# Substitutions in a minibinder against a Bacteroidales thermonuclease family protein

The binder covers a surface of strands, loops and a short stretch of helix, where nonpolar side chains lie among polar and charged ones. The target is a thermonuclease family protein from a Bacteroidales bacterium, and the binder is a helical protein of 67 residues.

Target sequence: MLIIGIVLLLFQSPEYTGTIIHVTDGDTFVLQCEQGSIKIRMDGIDAPEKDQPFGSESTNFMKQYLYKKSTVKTNGVDRYGRTIGTLYVDGININLLSVQKGYSWHFKKYSSDPELSSAEVQAKKEKKGLWEDPDAIAPWEWRKLNSK

Starting binder: QLENLAEMSLKELRQIYRAYQSPEFASILAQDGSSGDEDIAEPKEYRENVKAVINEQRRRLGLSPIQ

The predicted pose of the binder on its target:
Amino acid sequence: MLIIGIVLLLFQSPEYTGTIIHVTDGDTFVLQCEQGSIKIRMDGIDAPEKDQPFGSESTNFMKQYLYKKSTVKTNGVDRYGRTIGTLYVDGININLLSVQKGYSWHFKKYSSDPELSSAEVQAKKEKKGLWEDPDAIAPWEWRKLNSK
Amino acid sequence: QLENLAEMSLKELRQIYRAYQSPEFASILAQDGSSGDEDIAEPKEYRENVKAVINEQRRRLGLSPIQ
């Protein structure tokens, strides 16, 4: 009886509250919380690579949140062992904001989130951020072109 | 980002400073995708910025700087 209830609770994804202490790139950062330092991969988005056009701009967008009190709602761990999650600062979903402002793509291969899809469509229509370049290449295509 | 740092408590700043010095943090940065001179210089600069903010707060409290 009690054991069955405990098993059901173990399927809930944890939330982490802490401070962003390092920004790796536009979709990856390190959160310092009570549990220690945790590398976070932002769920459902794909930011330009550091060596890709708009990569520095996407990274700098995230650097505005360096040392901000933050909450991460986790959604599992990827095949590389990174915690996947959604970043909230001052109640604002930063994963969504990144797409809305043209600092990231909606990563449709791994996400069917209609909010991210709608944000991407609108950002592209308004030529926000990375969409100022009509020839913008998605990061997953960029990685293929620069694969060794 | 320096502005965000200046708003933090001394306790929080010391926790961050300790995190930057830890083997765990170094291991996290050494994972795939962490390379190049910027990755090495950037963490050192971040530690020194936090230390400077800690020492300014300590000075205002009449305390000696940390090393």

All structures and binding effects here are computed by a model, not measured. Each step makes one substitution in the current lead, which is initially the starting binder.

## I to P at position 28

What does proline do in the binder's third helix? Predicted binding is greatly reduced. I28 rests against the target's S37 and K39, but the model cannot place the variant reliably, so its contacts are unknown. Proline lacks a backbone NH and probably disrupts the helix. The lead keeps I28.

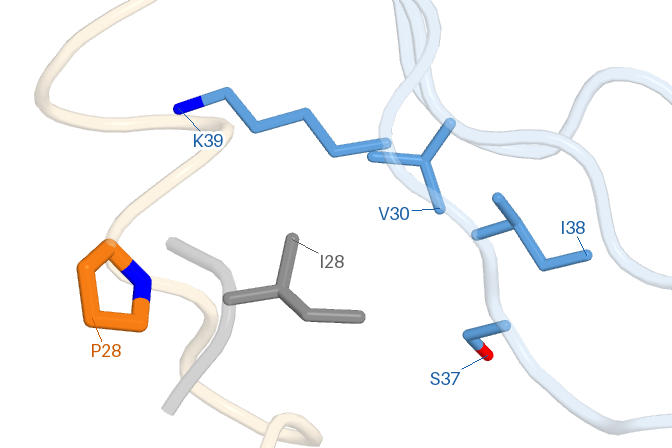
I to P at position 28, overlaid on the earlier pose near target V30, S37, I38 and K39, with the old side chain gray, the new one orange and the target blue. Here and below, any dashes link polar atoms that lie close in one sampled model; the description keeps to bonds found in a majority of the models.

## I to L at position 28

How does leucine fare at the same site? Predicted binding is essentially unchanged. Leucine preserves contact with target S37 and K39 and adds a backbone hydrogen bond to K39, while binder D32 gains one to target T24. Either isomer seems to fit, and I28 stays.

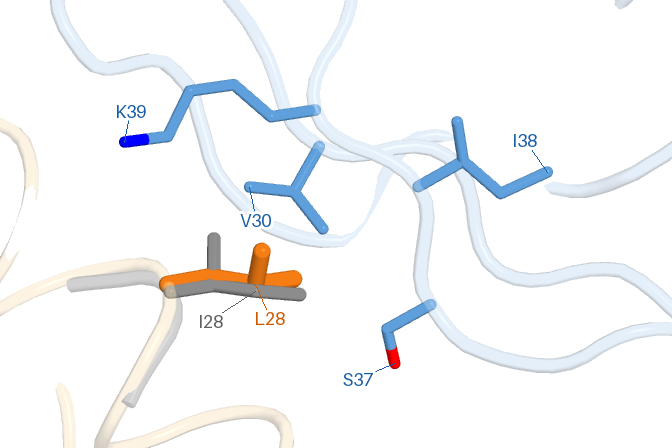
I to L at position 28, with target V30, S37, I38 and K39.

## S to W at position 34

What happens when a loop serine becomes tryptophan? The variant performs about as well in silico. S34 has no consistent target contact, and the large ring only grazes target H22, probably burying little surface. Binder D32 gains hydrogen bonds while I28 and F25 rearrange their contacts. The substitution is dropped.

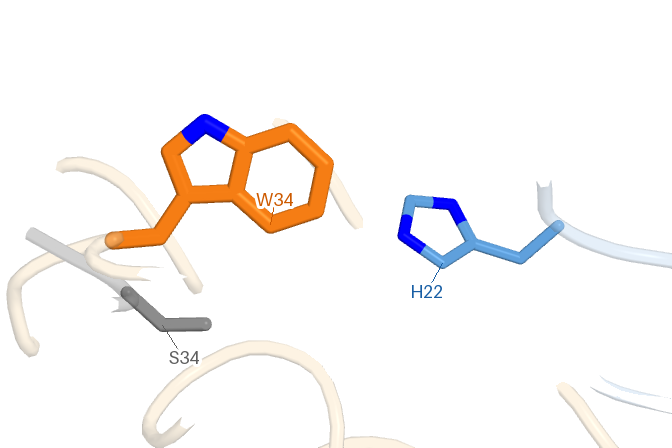
S to W at position 34 near target H22, with the old binder overlaid on the new pose.

## Y to Q at position 46

How does glutamine compare with tyrosine in the fourth helix? It is predicted to strengthen binding. Y46 leans against target H22 and L66, whereas Q46 hydrogen-bonds to H22 and the backbone of target I21. A slimmer, polar side chain may fit better in this version of the binder, though that need not make its bonds essential. The variant becomes the current lead.

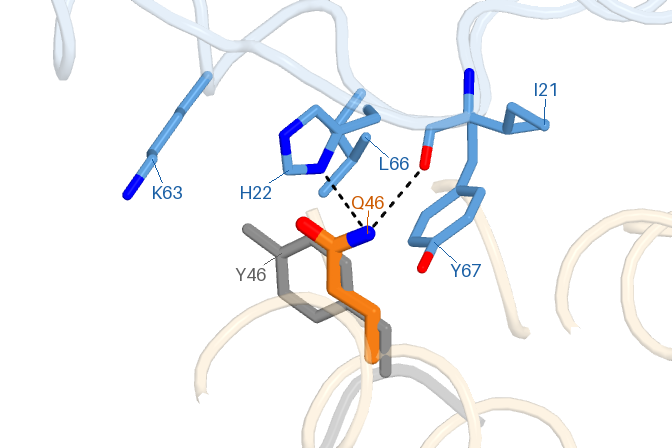
Y to Q at position 46, with target I21, H22, K63, L66 and Y67.

## L to Y at position 29

What follows from an aromatic ring here in the third helix? Predicted binding is weaker. Both leucine and tyrosine contact target H22, so the contacts do not explain the loss. The larger, more polar side chain may fit less comfortably. L29 remains.

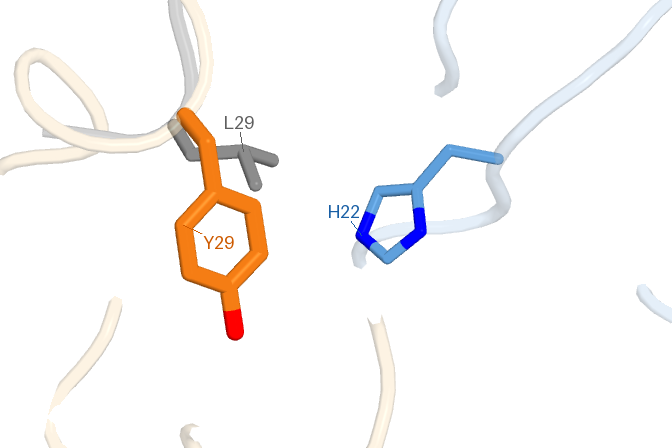
L to Y at position 29, with target H22.

## P to A at position 43

What is the effect of alanine in place of the fourth helix's proline? The variant outperforms the current lead in silico. P43 sits against target H22, which alanine only brushes, but contacts appear elsewhere. Binder I28 reaches target V30, the backbone of binder L29 hydrogen-bonds to target K39, and binder Q31 bonds to the backbone of target G81.

Removing proline may let the binder settle differently, so that its third helix engages more fully. The current lead now carries both Q46 and A43.

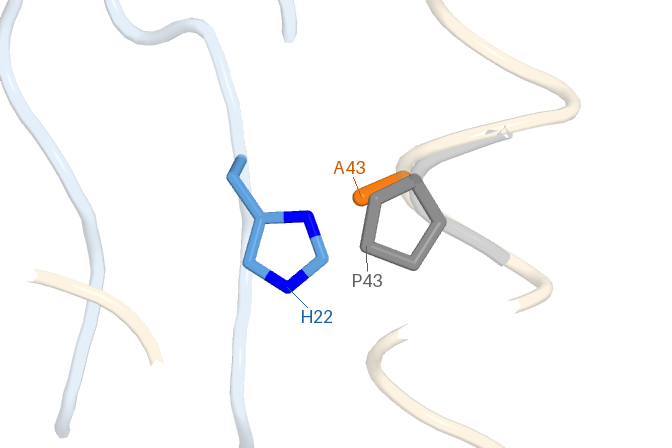
P to A at position 43, with target H22.

## L to F at position 5

How does phenylalanine perform in the first helix? It is predicted to weaken binding. Like leucine, it lies against target Y67. Binder D39 gains a salt bridge to target K50, while binder D32 loses touch with target Y80. The cause is unclear, though the rigid ring may fit less well. L5 is retained.

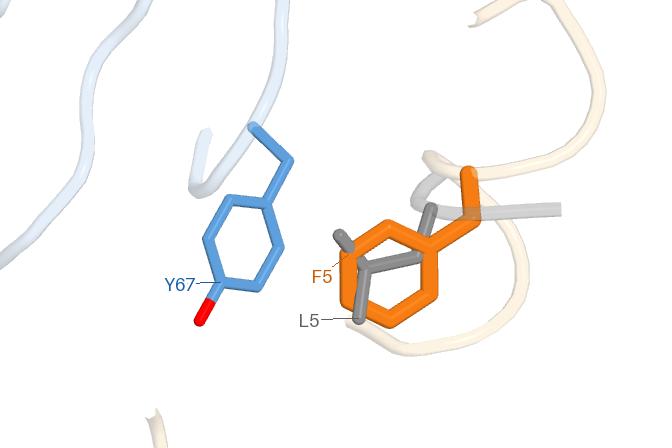
L to F at position 5, with target Y67.

## Y to I at position 20

What does isoleucine do in place of this second-helix tyrosine? Predicted binding is reduced. Y20 nestles against target I21 and Y67, hydrogen-bonding to the backbone of I21 and to Y67. Isoleucine keeps only the nonpolar contact with I21. Binder I16 shifts from target Y67 to T19, and the hydrogen bonds of binder L29 and Q31 disappear.

Which loss matters, if any, is uncertain. A short side chain branched near the backbone may simply be the wrong shape. Y20 stays.

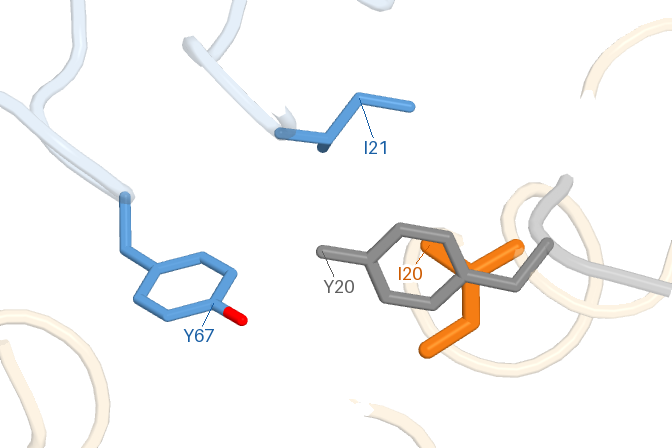
Y to I at position 20, with target I21 and Y67.

## F to Y at position 25

Does an added hydroxyl matter on this third-helix ring? The variant underperforms in silico. Both rings contact target I21, H22 and V30, but binder D32 loses contact with target R82, and binder D39 trades target H22 for K50. A hydroxyl may be costly to bury in this largely nonpolar patch. The lead keeps F25.

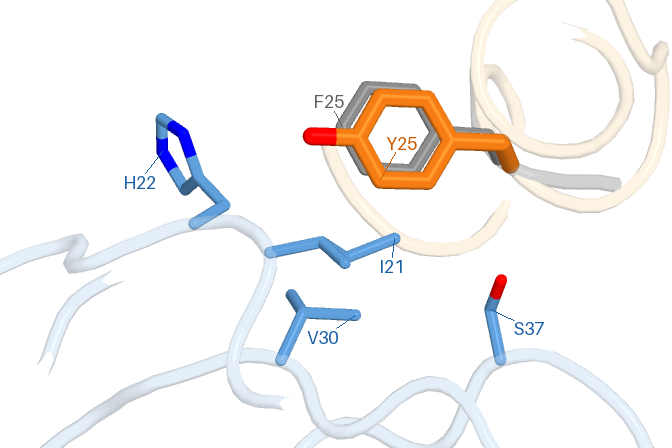
F to Y at position 25, with target I21, H22, V30 and S37.

## I to L at position 28, with Q46 and A43

How does leucine fare in the updated binder? Predicted binding is again about the same. I28 touches target V30, S37 and K39, while leucine touches S37 and I38. Its backbone hydrogen-bonds to K39 as that of binder L29 lets go, plausibly an even exchange. I28 remains.

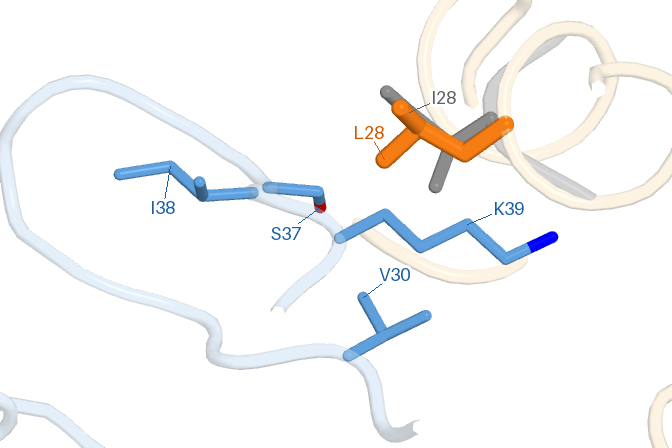
I to L at position 28, with target V30, S37, I38 and K39.

## Q to Y at position 46

What happens if tyrosine returns now that A43 is present? Predicted binding hardly changes. Glutamine's hydrogen bonds give way to ring contacts with target H22 and L66. Binder D32 and S34 gain contacts with target K39, and binder D39 moves from target H22 to K50, perhaps compensating. Glutamine's earlier advantage appears to depend on the residue at position 43. Q46 stays.

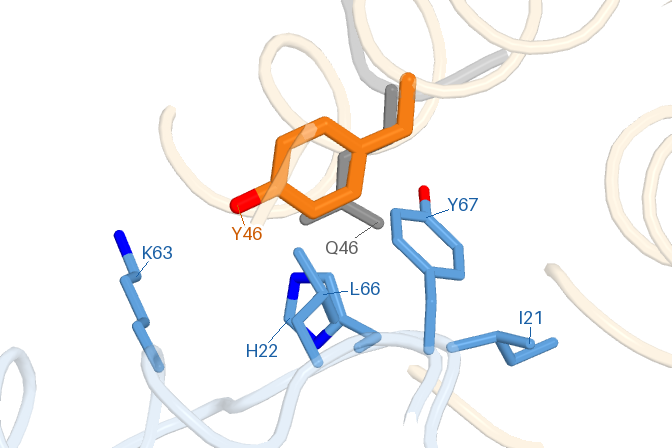
Q to Y at position 46, with target I21, H22, K63, L66 and Y67.

## E to L at position 42

What comes of removing this charge from the fourth helix? The variant roughly matches the current lead in silico. The salt bridge from E42 to target K63 is replaced by leucine's contact with target H22, and binder S34 hydrogen-bonds to target K39. The bridge may contribute little, or the new contacts may offset its loss. E42 is kept.

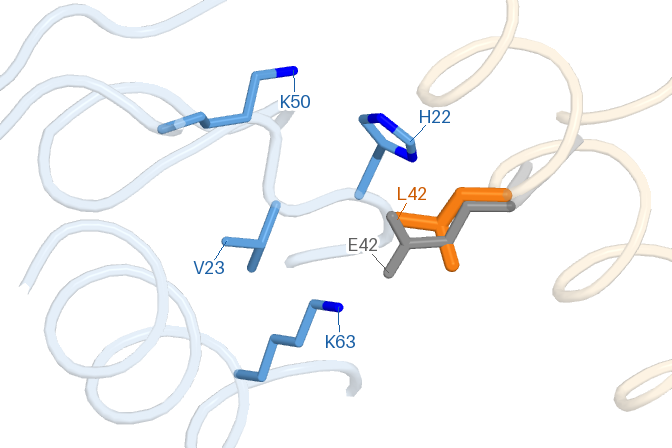
E to L at position 42, with target H22, V23, K50 and K63.

## I to E at position 16

How does glutamate fare in the second helix? Predicted binding is much weaker. I16 fits against target I21 and Y67, while glutamate leaves both and touches target T19. Binder Q46 also loses its hydrogen bond to the I21 backbone, and binder L29 its bond to target K39. A charge probably cannot replace isoleucine against this hydrophobic surface. I16 stays.

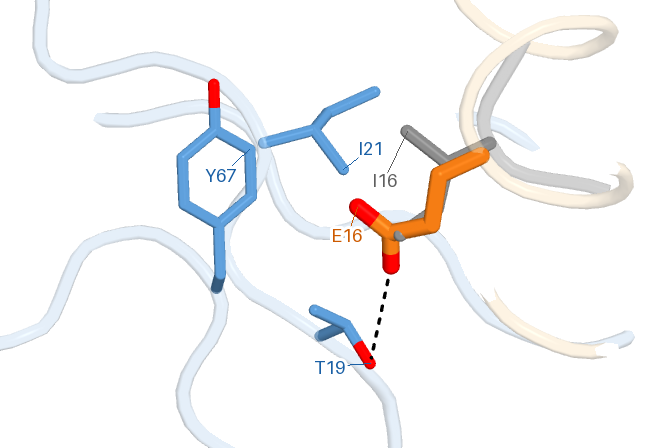
I to E at position 16, with target T19, I21 and Y67.

## Y to M at position 20

What does methionine do at this second-helix site? Predicted binding is essentially unchanged. It only skims target I21 and Y67 and lacks tyrosine's hydrogen bonds. Binder L29 and Q31 lose their bonds too, as with isoleucine, so those losses alone cannot explain the earlier result. Methionine's flexible, unbranched chain may be easier to accommodate. The lead retains Y20.

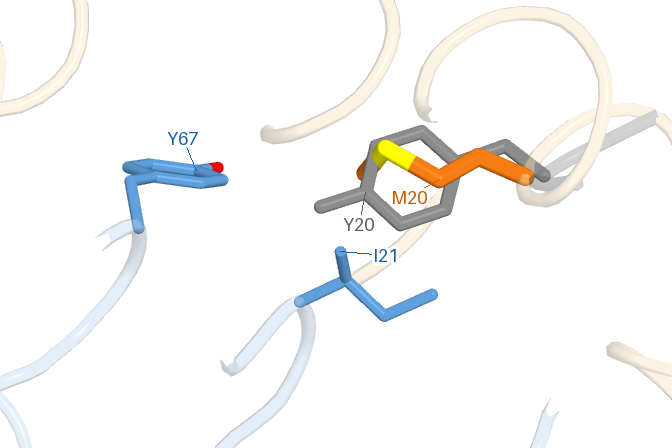
Y to M at position 20, with target I21 and Y67.

## D to E at position 39

Does lengthening this fourth-helix acid make a difference? The variant performs comparably in silico. Both acids hydrogen-bond to target H22. Glutamate also bonds to target T24 and rests there instead of against H22. This polar spot seems to accept either length, and D39 remains.

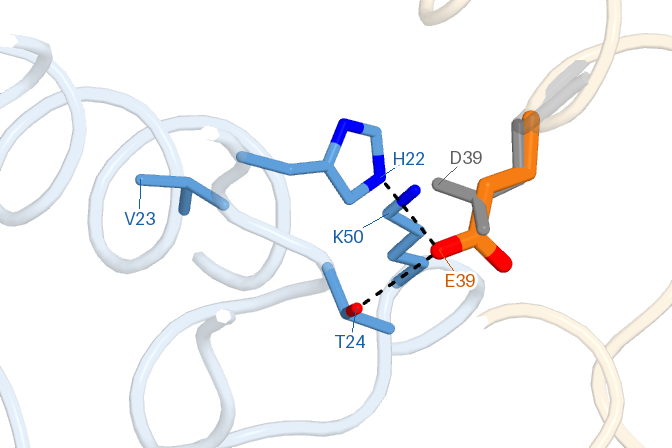
D to E at position 39, with target H22, V23, T24 and K50.

## Q to L at position 46

How does leucine compare with glutamine here? Predicted binding holds about level. Leucine gives up glutamine's hydrogen bonds and makes only glancing contact with target I21, H22, L66 and Y67. Binder E42 picks up a hydrogen bond to H22 as binder D39 switches to target K50. With A43 present, glutamine's bonds appear dispensable. The substitution is not adopted.

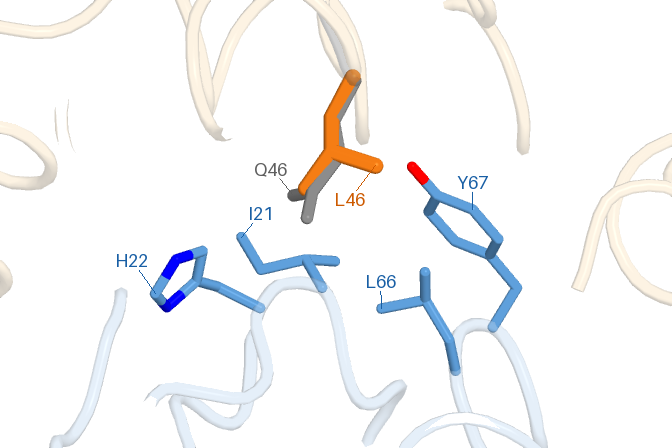
Q to L at position 46, with target I21, H22, L66 and Y67.

## The resulting design

The best design carries Y to Q at position 46 and P to A at position 43. Its interface is confidently modelled, and its predicted binding is much stronger than the starting binder's.

Final binder: QLENLAEMSLKELRQIYRAYQSPEFASILAQDGSSGDEDIAEAKEQRENVKAVINEQRRRLGLSPIQ

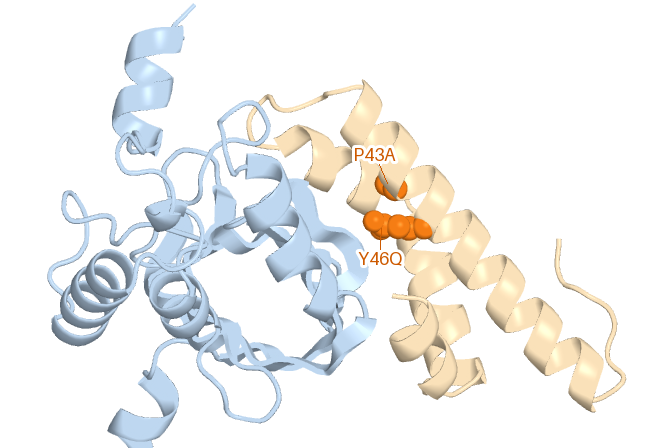
The final complex, with the target pale blue, the binder pale orange and the side chains that differ from the start as orange spheres.

## What this target wants

The predictions favor nonpolar coverage of target I21, H22, V30 and Y67. On the binder, that means isoleucine at 16, phenylalanine at 25 and leucine at 5 and 29. Position 20 accepts tyrosine or methionine, and position 28, against the target strand bearing S37 and K39, accepts isoleucine or leucine.

Near target H22, the model prefers alanine to proline at binder position 43. With that alanine, glutamine, tyrosine and leucine serve similarly at 46. Position 39 takes either acid, and 42 can forgo its salt bridge. Binder N4, E12 and D32 supply further polar contacts but remain untested.

The predictions argue most strongly against proline at 28 and glutamate at 16. They also disfavor isoleucine at 20, a hydroxyl on the ring at 25, and the aromatic replacements tried for the leucines at 5 and 29.